Side-chain recognition between a minibinder and a DUF86 protein

The target is a DUF86 domain-containing protein from Planctomycetales, possibly a single domain of it. Its site is a mostly helical surface where aliphatic side chains and small alanines lie among charged residues.

Target sequence: MTKDFDAHKLTWAVLLGRWVQFARSALALPDDAMGRALRASVPDIIGLQAVTMALGEAELLEPDERALGLDRARVLIQRHTRNLHTLFKDEGLPAKLTELIDDANDAVQQVEAMFDE

Starting binder, 73 residues: QEDERVDELLDFLKDLIKEYLNDDEAEEAIEEVEEAQESGDYEKIFDLVEKAFNSLKEKSPEVIKLFLKFLAQ

The two are predicted to dock like this:
Amino acid sequence: MTKDFDAHKLTWAVLLGRWVQFARSALALPDDAMGRALRASVPDIIGLQAVTMALGEAELLEPDERALGLDRARVLIQRHTRNLHTLFKDEGLPAKLTELIDDANDAVQQVEAMFDE
Amino acid sequence: QEDERVDELLDFLKDLIKEYLNDDEAEEAIEEVEEAQESGDYEKIFDLVEKAFNSLKEKSPEVIKLFLKFLAQ
């Protein structure tokens, strides 16, 4: 249990780093339609950062608070995922972004399974 | 629009800073937040949210619950 929880904290740290790196890359994009659209998602990624950091302290949270955080993380991931699919609807979502989305959903599922106890 | 959501988060952080940090720490931290709000520099905002969260958490674990309740609204 404690060892598995520590592994989930590492997964959250990696996820947070990837989301922050994505947001920083989006901020560096040219000021064209794609760049503006990707930069518009940055506030949601800042929100996801905050939720992810709070969930990393899951031991301090009550079960309903953990569920609240997980629900919010899902909403933010889903909103970002829809935005990415819209942006890449003609060419398909790049593999790097698909991997980011899959990793985020996997991390949420792993943390949720841990909290179901 | 998007800036308003970030500004609301940063305003919330300033409220927590005022409540949980001592006067000297709070004054310094609030100045950093206000500089980030004025510049609109999202890279600074990412760093500042992490720094503020860690400082506030160290003062009171209750902050984590307040953070989640705010974000869930």

The binder meets the site through helices 1, 3 and 4. Each trial alters the reference, meaning the best design so far, and is judged against it. All structures and outcomes here are computed predictions, and none has been tested by experiment.

1. I45S/L71Y is predicted to weaken binding. In the reference, binder I45 in helix 3 grazes target I46, while L71 in helix 4 rests against target A50 and V51. The variant cannot be placed reliably, so its contacts are unknown. Tyrosine may crowd that surface, or serine may deprive helix 3 of hydrophobic support.

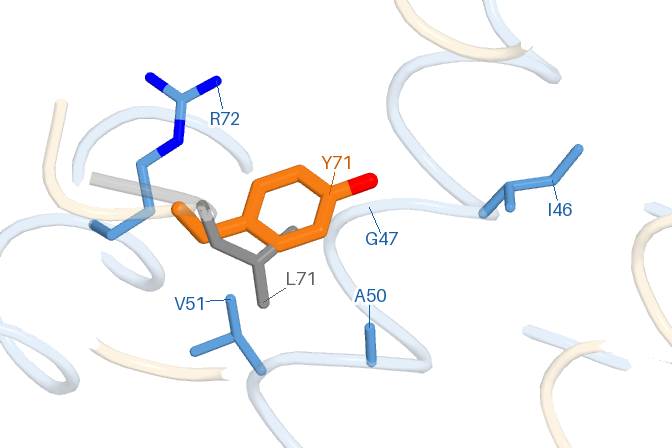
L71Y beside target A50, V51 and R72, with the old side chain gray, the new one orange and target residues blue. In every panel, a dashed line is a polar contact in that particular model; the discussion ignores those that don't recur across predictions.

2. E2D/L9I/D47E leaves predicted binding essentially unchanged. In helix 1, D2 still touches target P43 but lies near the like-charged target D44, and position 9 stays marginal. Binder position 47 and R5 lose their salt bridges to target R24 and D44, respectively, while binder K65 gains one to target E62. These changes may offset each other.

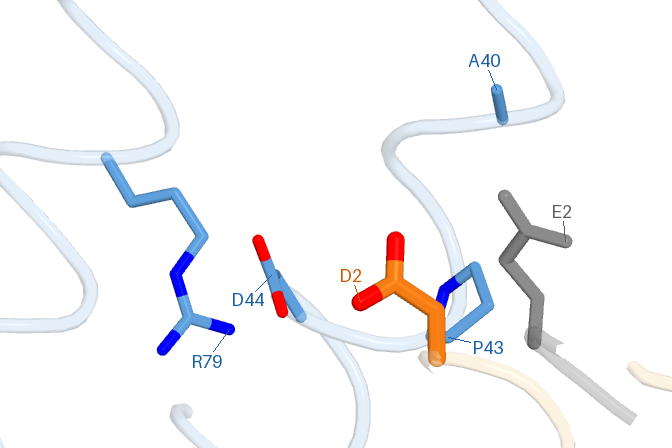
E2D with target A40, P43, D44 and R79.

3. E43D/F46I is predicted to strengthen binding greatly. In helix 3, D43 forms a salt bridge with target R24, which the glutamate only leaned against. Isoleucine at binder position 46 keeps contact with target V20 and I46 and the backbone hydrogen bond to target Q49, but gives up target A23, V42 and I45. The smaller side chain may fit with less strain, although neither substitution is tested alone. Both enter the reference.

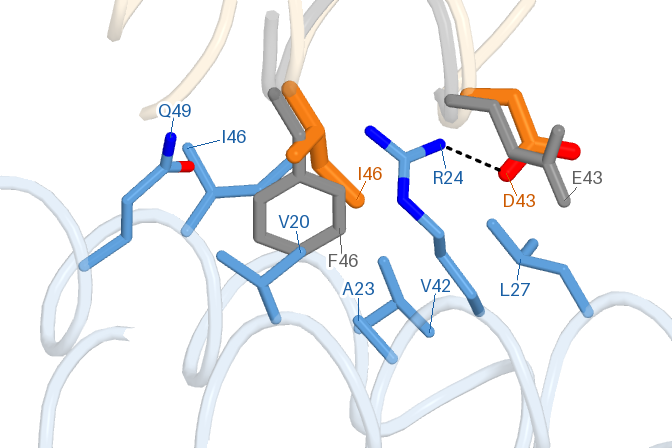
F46I and E43D with target V20, A23, R24, V42, I46 and Q49.

4. R5Q/F67Y is predicted to be neutral. Binder position 5 exchanges its proximity to the positive target R72 for a hydrogen bond with target D44. In helix 4, Y67 retains target A50 and adds A54. These apparently favorable contacts bring no clear advantage, and the reference stands.

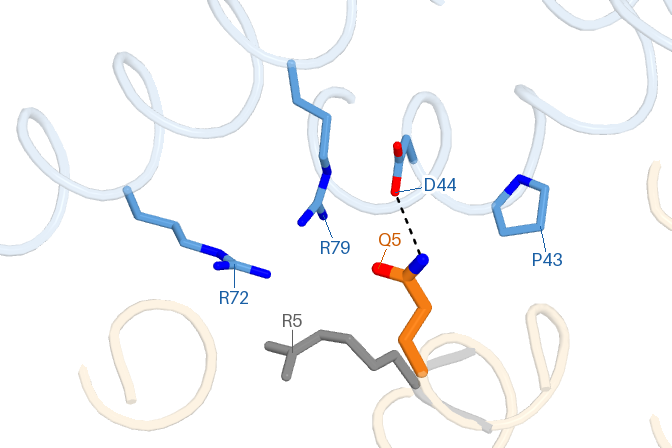
R5Q with target P43, D44, R72 and R79.

5. With R5E/L9F, predicted binding is about the same. Binder E5 pairs with target R79 but also approaches target D44, so attraction and repulsion may cancel in this mixed patch. Binder F9 settles against target A50, which leucine only brushed, without evident benefit.

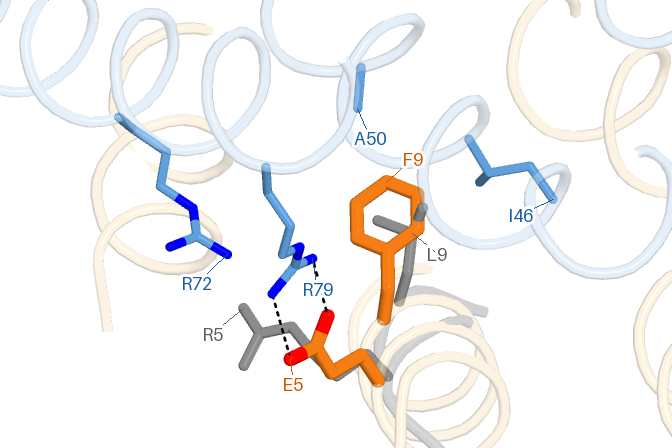
R5E and L9F with target I46, A50, R72 and R79.

6. V6K/I46F/F67M is predicted to destabilize the complex severely. Binder F46 recovers target A23, V42 and I45, but K6 loses the valine's contact with target P43, and M67 hardly reaches target A50. Renewed bulk at position 46, a charge beside target I46 or the missing ring at position 67 could each contribute. A wider spread of contacts need not mean a better fit.

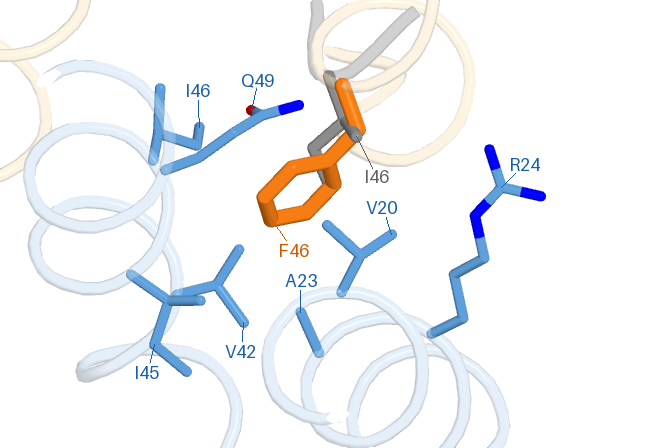
Binder I46F with target V20, A23, V42, I45, I46 and Q49.

7. I46R/F53L/F67R sharply reduces predicted binding. The replaced side chains cover largely nonpolar ground: binder I46 lies on target V20 and I46, F53 on target M53 and A54, and F67 on target A50. No dependable arrangement emerges for the variant. Burying arginines there would probably cost hydration that the surface cannot repay.

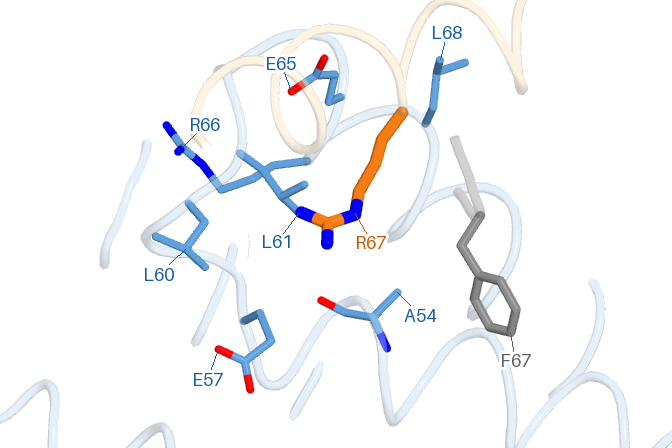
F67R, overlaid on the reference pose, with target A54, E57, L61 and E65.

8. E50S/K57R has little effect on predicted binding. Binder position 50 trades packing against target M53 for a hydrogen bond to target Q49. Farther along helix 3, R57 preserves the lysine's salt bridge to target E57, suggesting that either positive side chain serves.

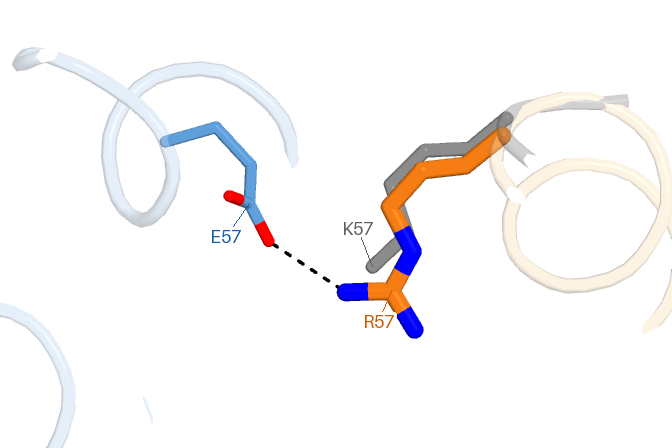
K57R with target E57.

9. V49I/I64V is predicted to improve binding. Binder I49 stays against target Q49, while V64 in helix 4 keeps target A54 and E57 and switches from target L61 to L60. Nearby, binder F53 gains contact with target E57, and K65 a salt bridge with target E62. The small changes in volume may let the helices seat better. Both substitutions are carried forward.

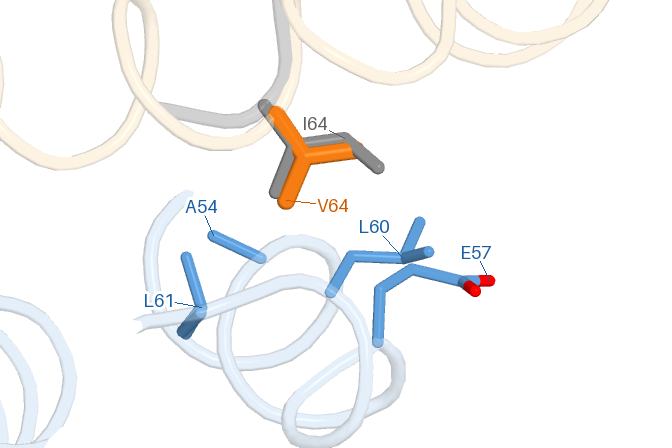
I64V with target A54, E57, L60 and L61.

10. D3F/E50I/K65W is predicted to be strongly deleterious. In the reference, binder D3 skims target P43, E50 lies against target M53, and K65 pairs with target E62 and E65. The variant has no trustworthy docked position. Tryptophan cannot make the lysine's salt bridges, a plausible cost, though the other substitutions may share the blame.

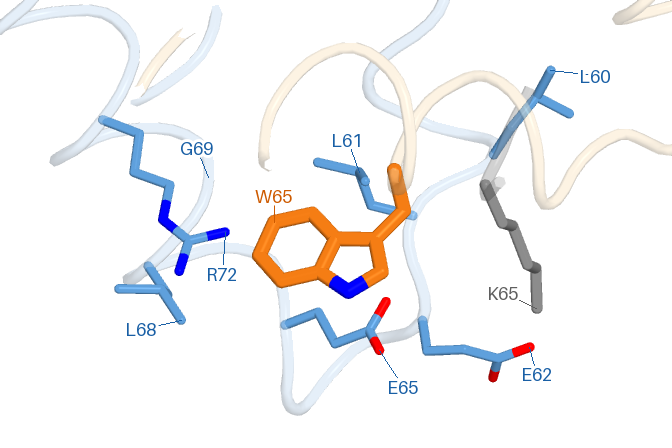
K65W with target L61, E62, E65 and L68.

11. K51A/L68V/K69R is predicted to stabilize the complex. Binder R69 keeps the salt bridge to target E65 and adds target D64, as suits a broad guanidinium group. The shorter binder V68 releases target A54 and G69 but retains target L61, E65 and L68. Position 51 has no persistent target contact before or after. The new charge pairing may help, but it is not isolated, and all three substitutions join the reference.

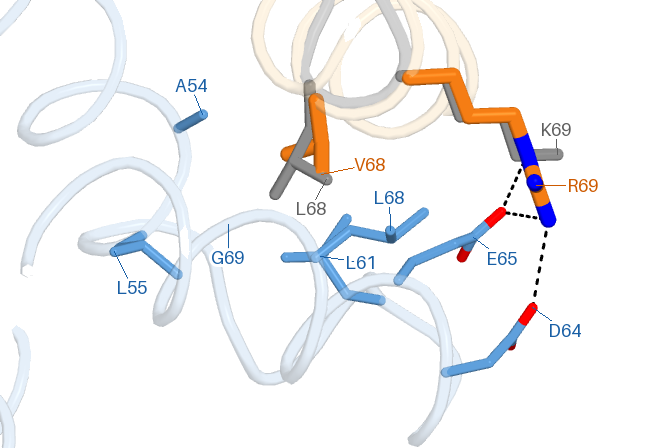
L68V and K69R with target A54, L61, D64, E65, L68 and G69.

12. E50L/R69H/L71W is predicted to impair binding greatly. Binder H69 offers target E65 a hydrogen bond in place of the salt bridges to target D64 and E65, and L50 only brushes target M53. Binder W71 reaches target G47 and L76 but loses target A50 and the backbone hydrogen bond to target R72. Lost charge pairing and excess bulk are both plausible causes.

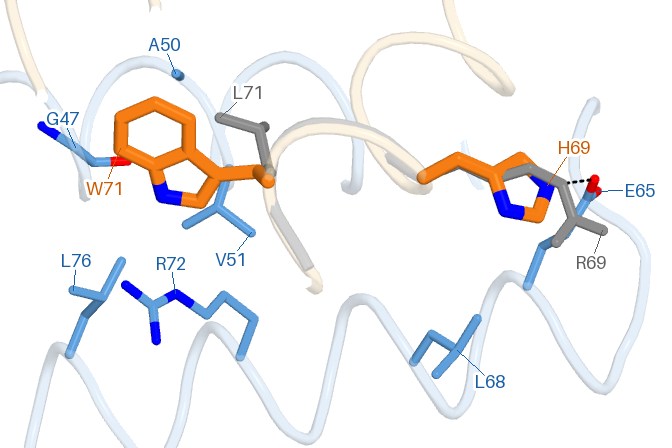
L71W and R69H with target G47, A50, V51, E65, R72 and L76.

13. Predicted binding falls steeply with V64N/K65H. Polar binder N64 scarcely engages target A54, E57 and L61, against which valine nestled. Binder H65 forms hydrogen bonds to target E65 and the backbone of target L60, but the salt bridges disappear. Helix 4 appears to need nonpolar packing, a full positive charge, or both.

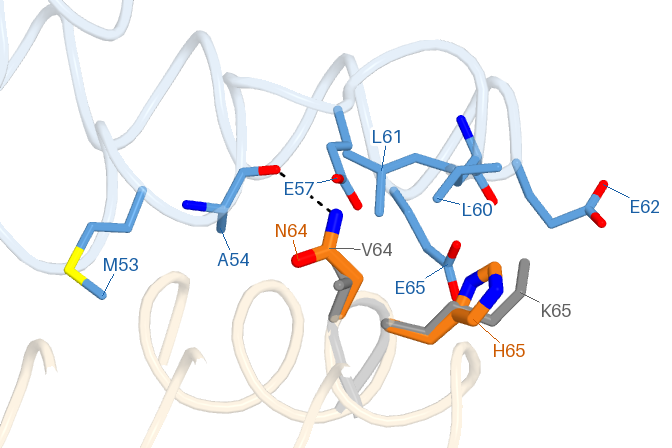
K65H and V64N with target A54, E57, L60, L61, E62 and E65.

14. E2L/E50Q is predicted to leave binding much as it was. Binder Q50 keeps the contact with target M53, suggesting that a charge is unnecessary there. Binder L2 gives up the glutamate's contacts, including its salt bridge to target R79, while binder R5 pairs with target D44, perhaps in compensation.

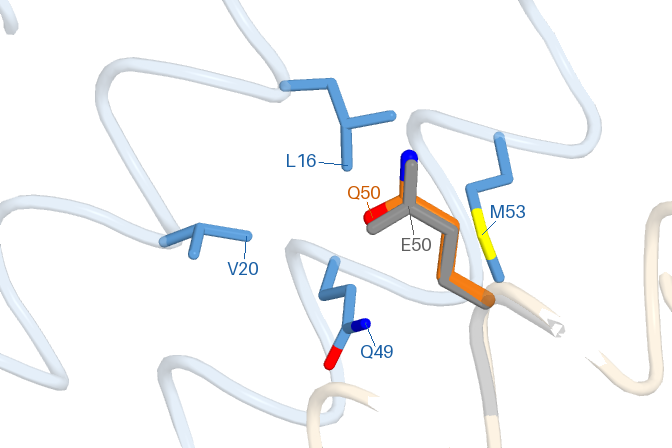
E50Q with target L16, V20, Q49 and M53.

15. I46D/F67M is predicted to weaken binding drastically. Binder I46 had covered target V20, R24 and I46, and F67 target A50, whereas the variant's placement is too uncertain to read. Despite the nearby target R24, aspartate probably suits this nonpolar patch poorly, as arginine may have in trial 7. Both trials also remove F67, so the effects cannot be separated.

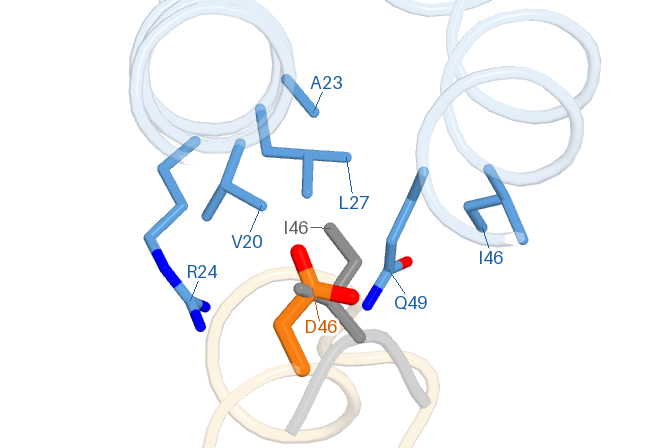
Binder I46D, overlaid on the reference pose, with target V20, A23, R24, L27, I46 and Q49.

16. With F53I/P61V, predicted binding is reduced. Binder I53 holds target M53 but no longer reaches target A54 or E57, and binder F67 loses target A50. In helix 4, V61 makes fuller contact with target L60 than proline did, apparently too little to replace the reach of the aromatic ring.

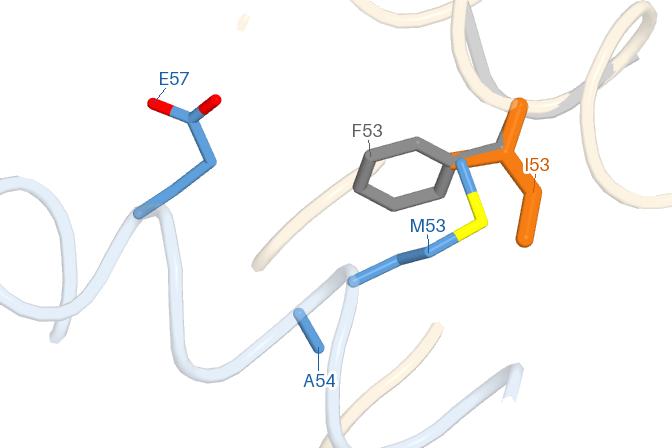
F53I with target M53, A54 and E57.

17. E2R/D43L is predicted to be neutral. Binder R2 disengages from the target, and R5 again pairs with target D44. Binder L43 replaces the salt bridge and backbone hydrogen bond to target R24 with packing against target R24 and L27. That bridge therefore seems replaceable, which hints that F46I mattered in trial 3.

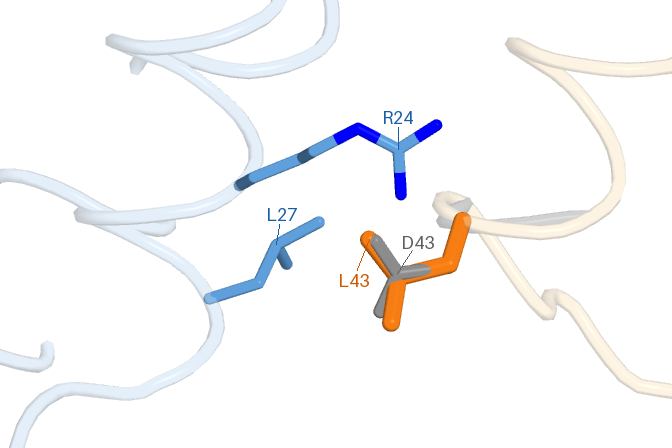
D43L with target R24 and L27.

18. I49Y/K57N/V68L is predicted to destabilize the complex greatly. Binder Y49 spreads from target Q49 onto A50 and M53, N57 loses the salt bridge to target E57, and binder L68 regains target A54 while leaving target E65 and L68. The binder shifts, and its K65 parts from target E62. Larger side chains may displace the helices just as an electrostatic anchor is removed.

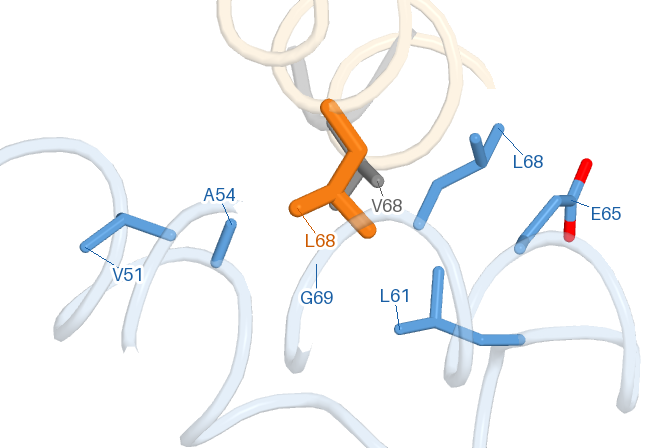
V68L with target V51, A54, L61, E65, L68 and G69.

19. E2L/K65R makes no appreciable difference to predicted binding. Binder L2 again lacks a lasting target contact. Binder R65 keeps the salt bridge to target E65, loses that to target E62 and leans on target L61, suggesting that positive charge matters more here than the exact pairing.

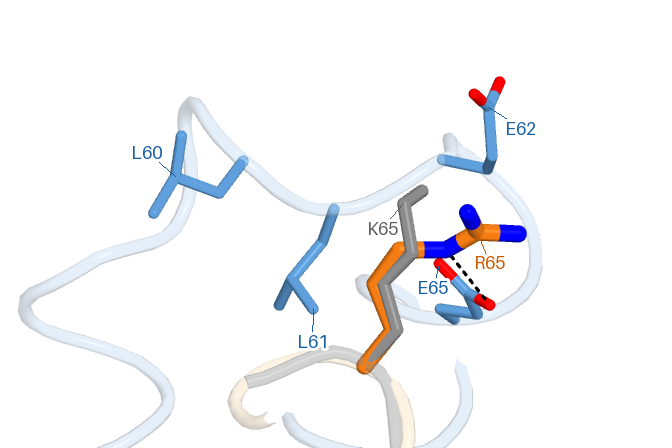
K65R with target L60, L61, E62 and E65.

The best design is the reference established in trial 11. It carries E43D/F46I/V49I/K51A/I64V/L68V/K69R and is predicted to bind far better than the starting design, with a confidently modelled interface.

Final binder: QEDERVDELLDFLKDLIKEYLNDDEAEEAIEEVEEAQESGDYDKIIDLIEAAFNSLKEKSPEVVKLFVRFLAQ

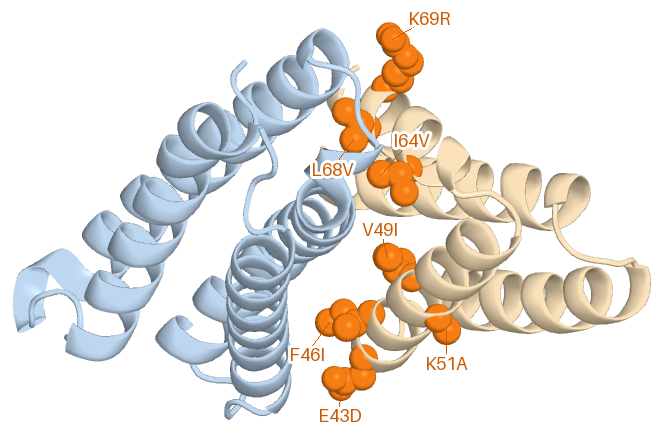
The final complex, with the target pale blue, the binder pale orange and side chains that differ from the start as orange spheres.

Against this target, the predictions favor an interface carried by binder helices 3 and 4, with nonpolar side chains of well-matched size. Since substitutions were always tested together, the preferences at single positions are inferences. Compact branched residues suit binder position 46 against target V20 and I46, position 49 against target Q49, and positions 64 and 68 around target L61. Aromatic rings suit binder positions 53 and 67, over target M53, A54 and A50, and leucine suits position 71 beside target A50 and V51.

Around this core, the predictions favor lysine or arginine at binder positions 57 and 65 and arginine at 69, facing target E57, E62, D64 and E65. Binder positions 2 and 5 tolerate varied chemistry, 43 accepts aspartate or leucine, and 50 accepts glutamate, glutamine or serine. The changes to avoid are charged or polar replacements at 46 and 64, loss of the rings at 53 and 67, bulky aromatics at 46, 49 and 71, and removal of the positive charges that face the target's acidic patch.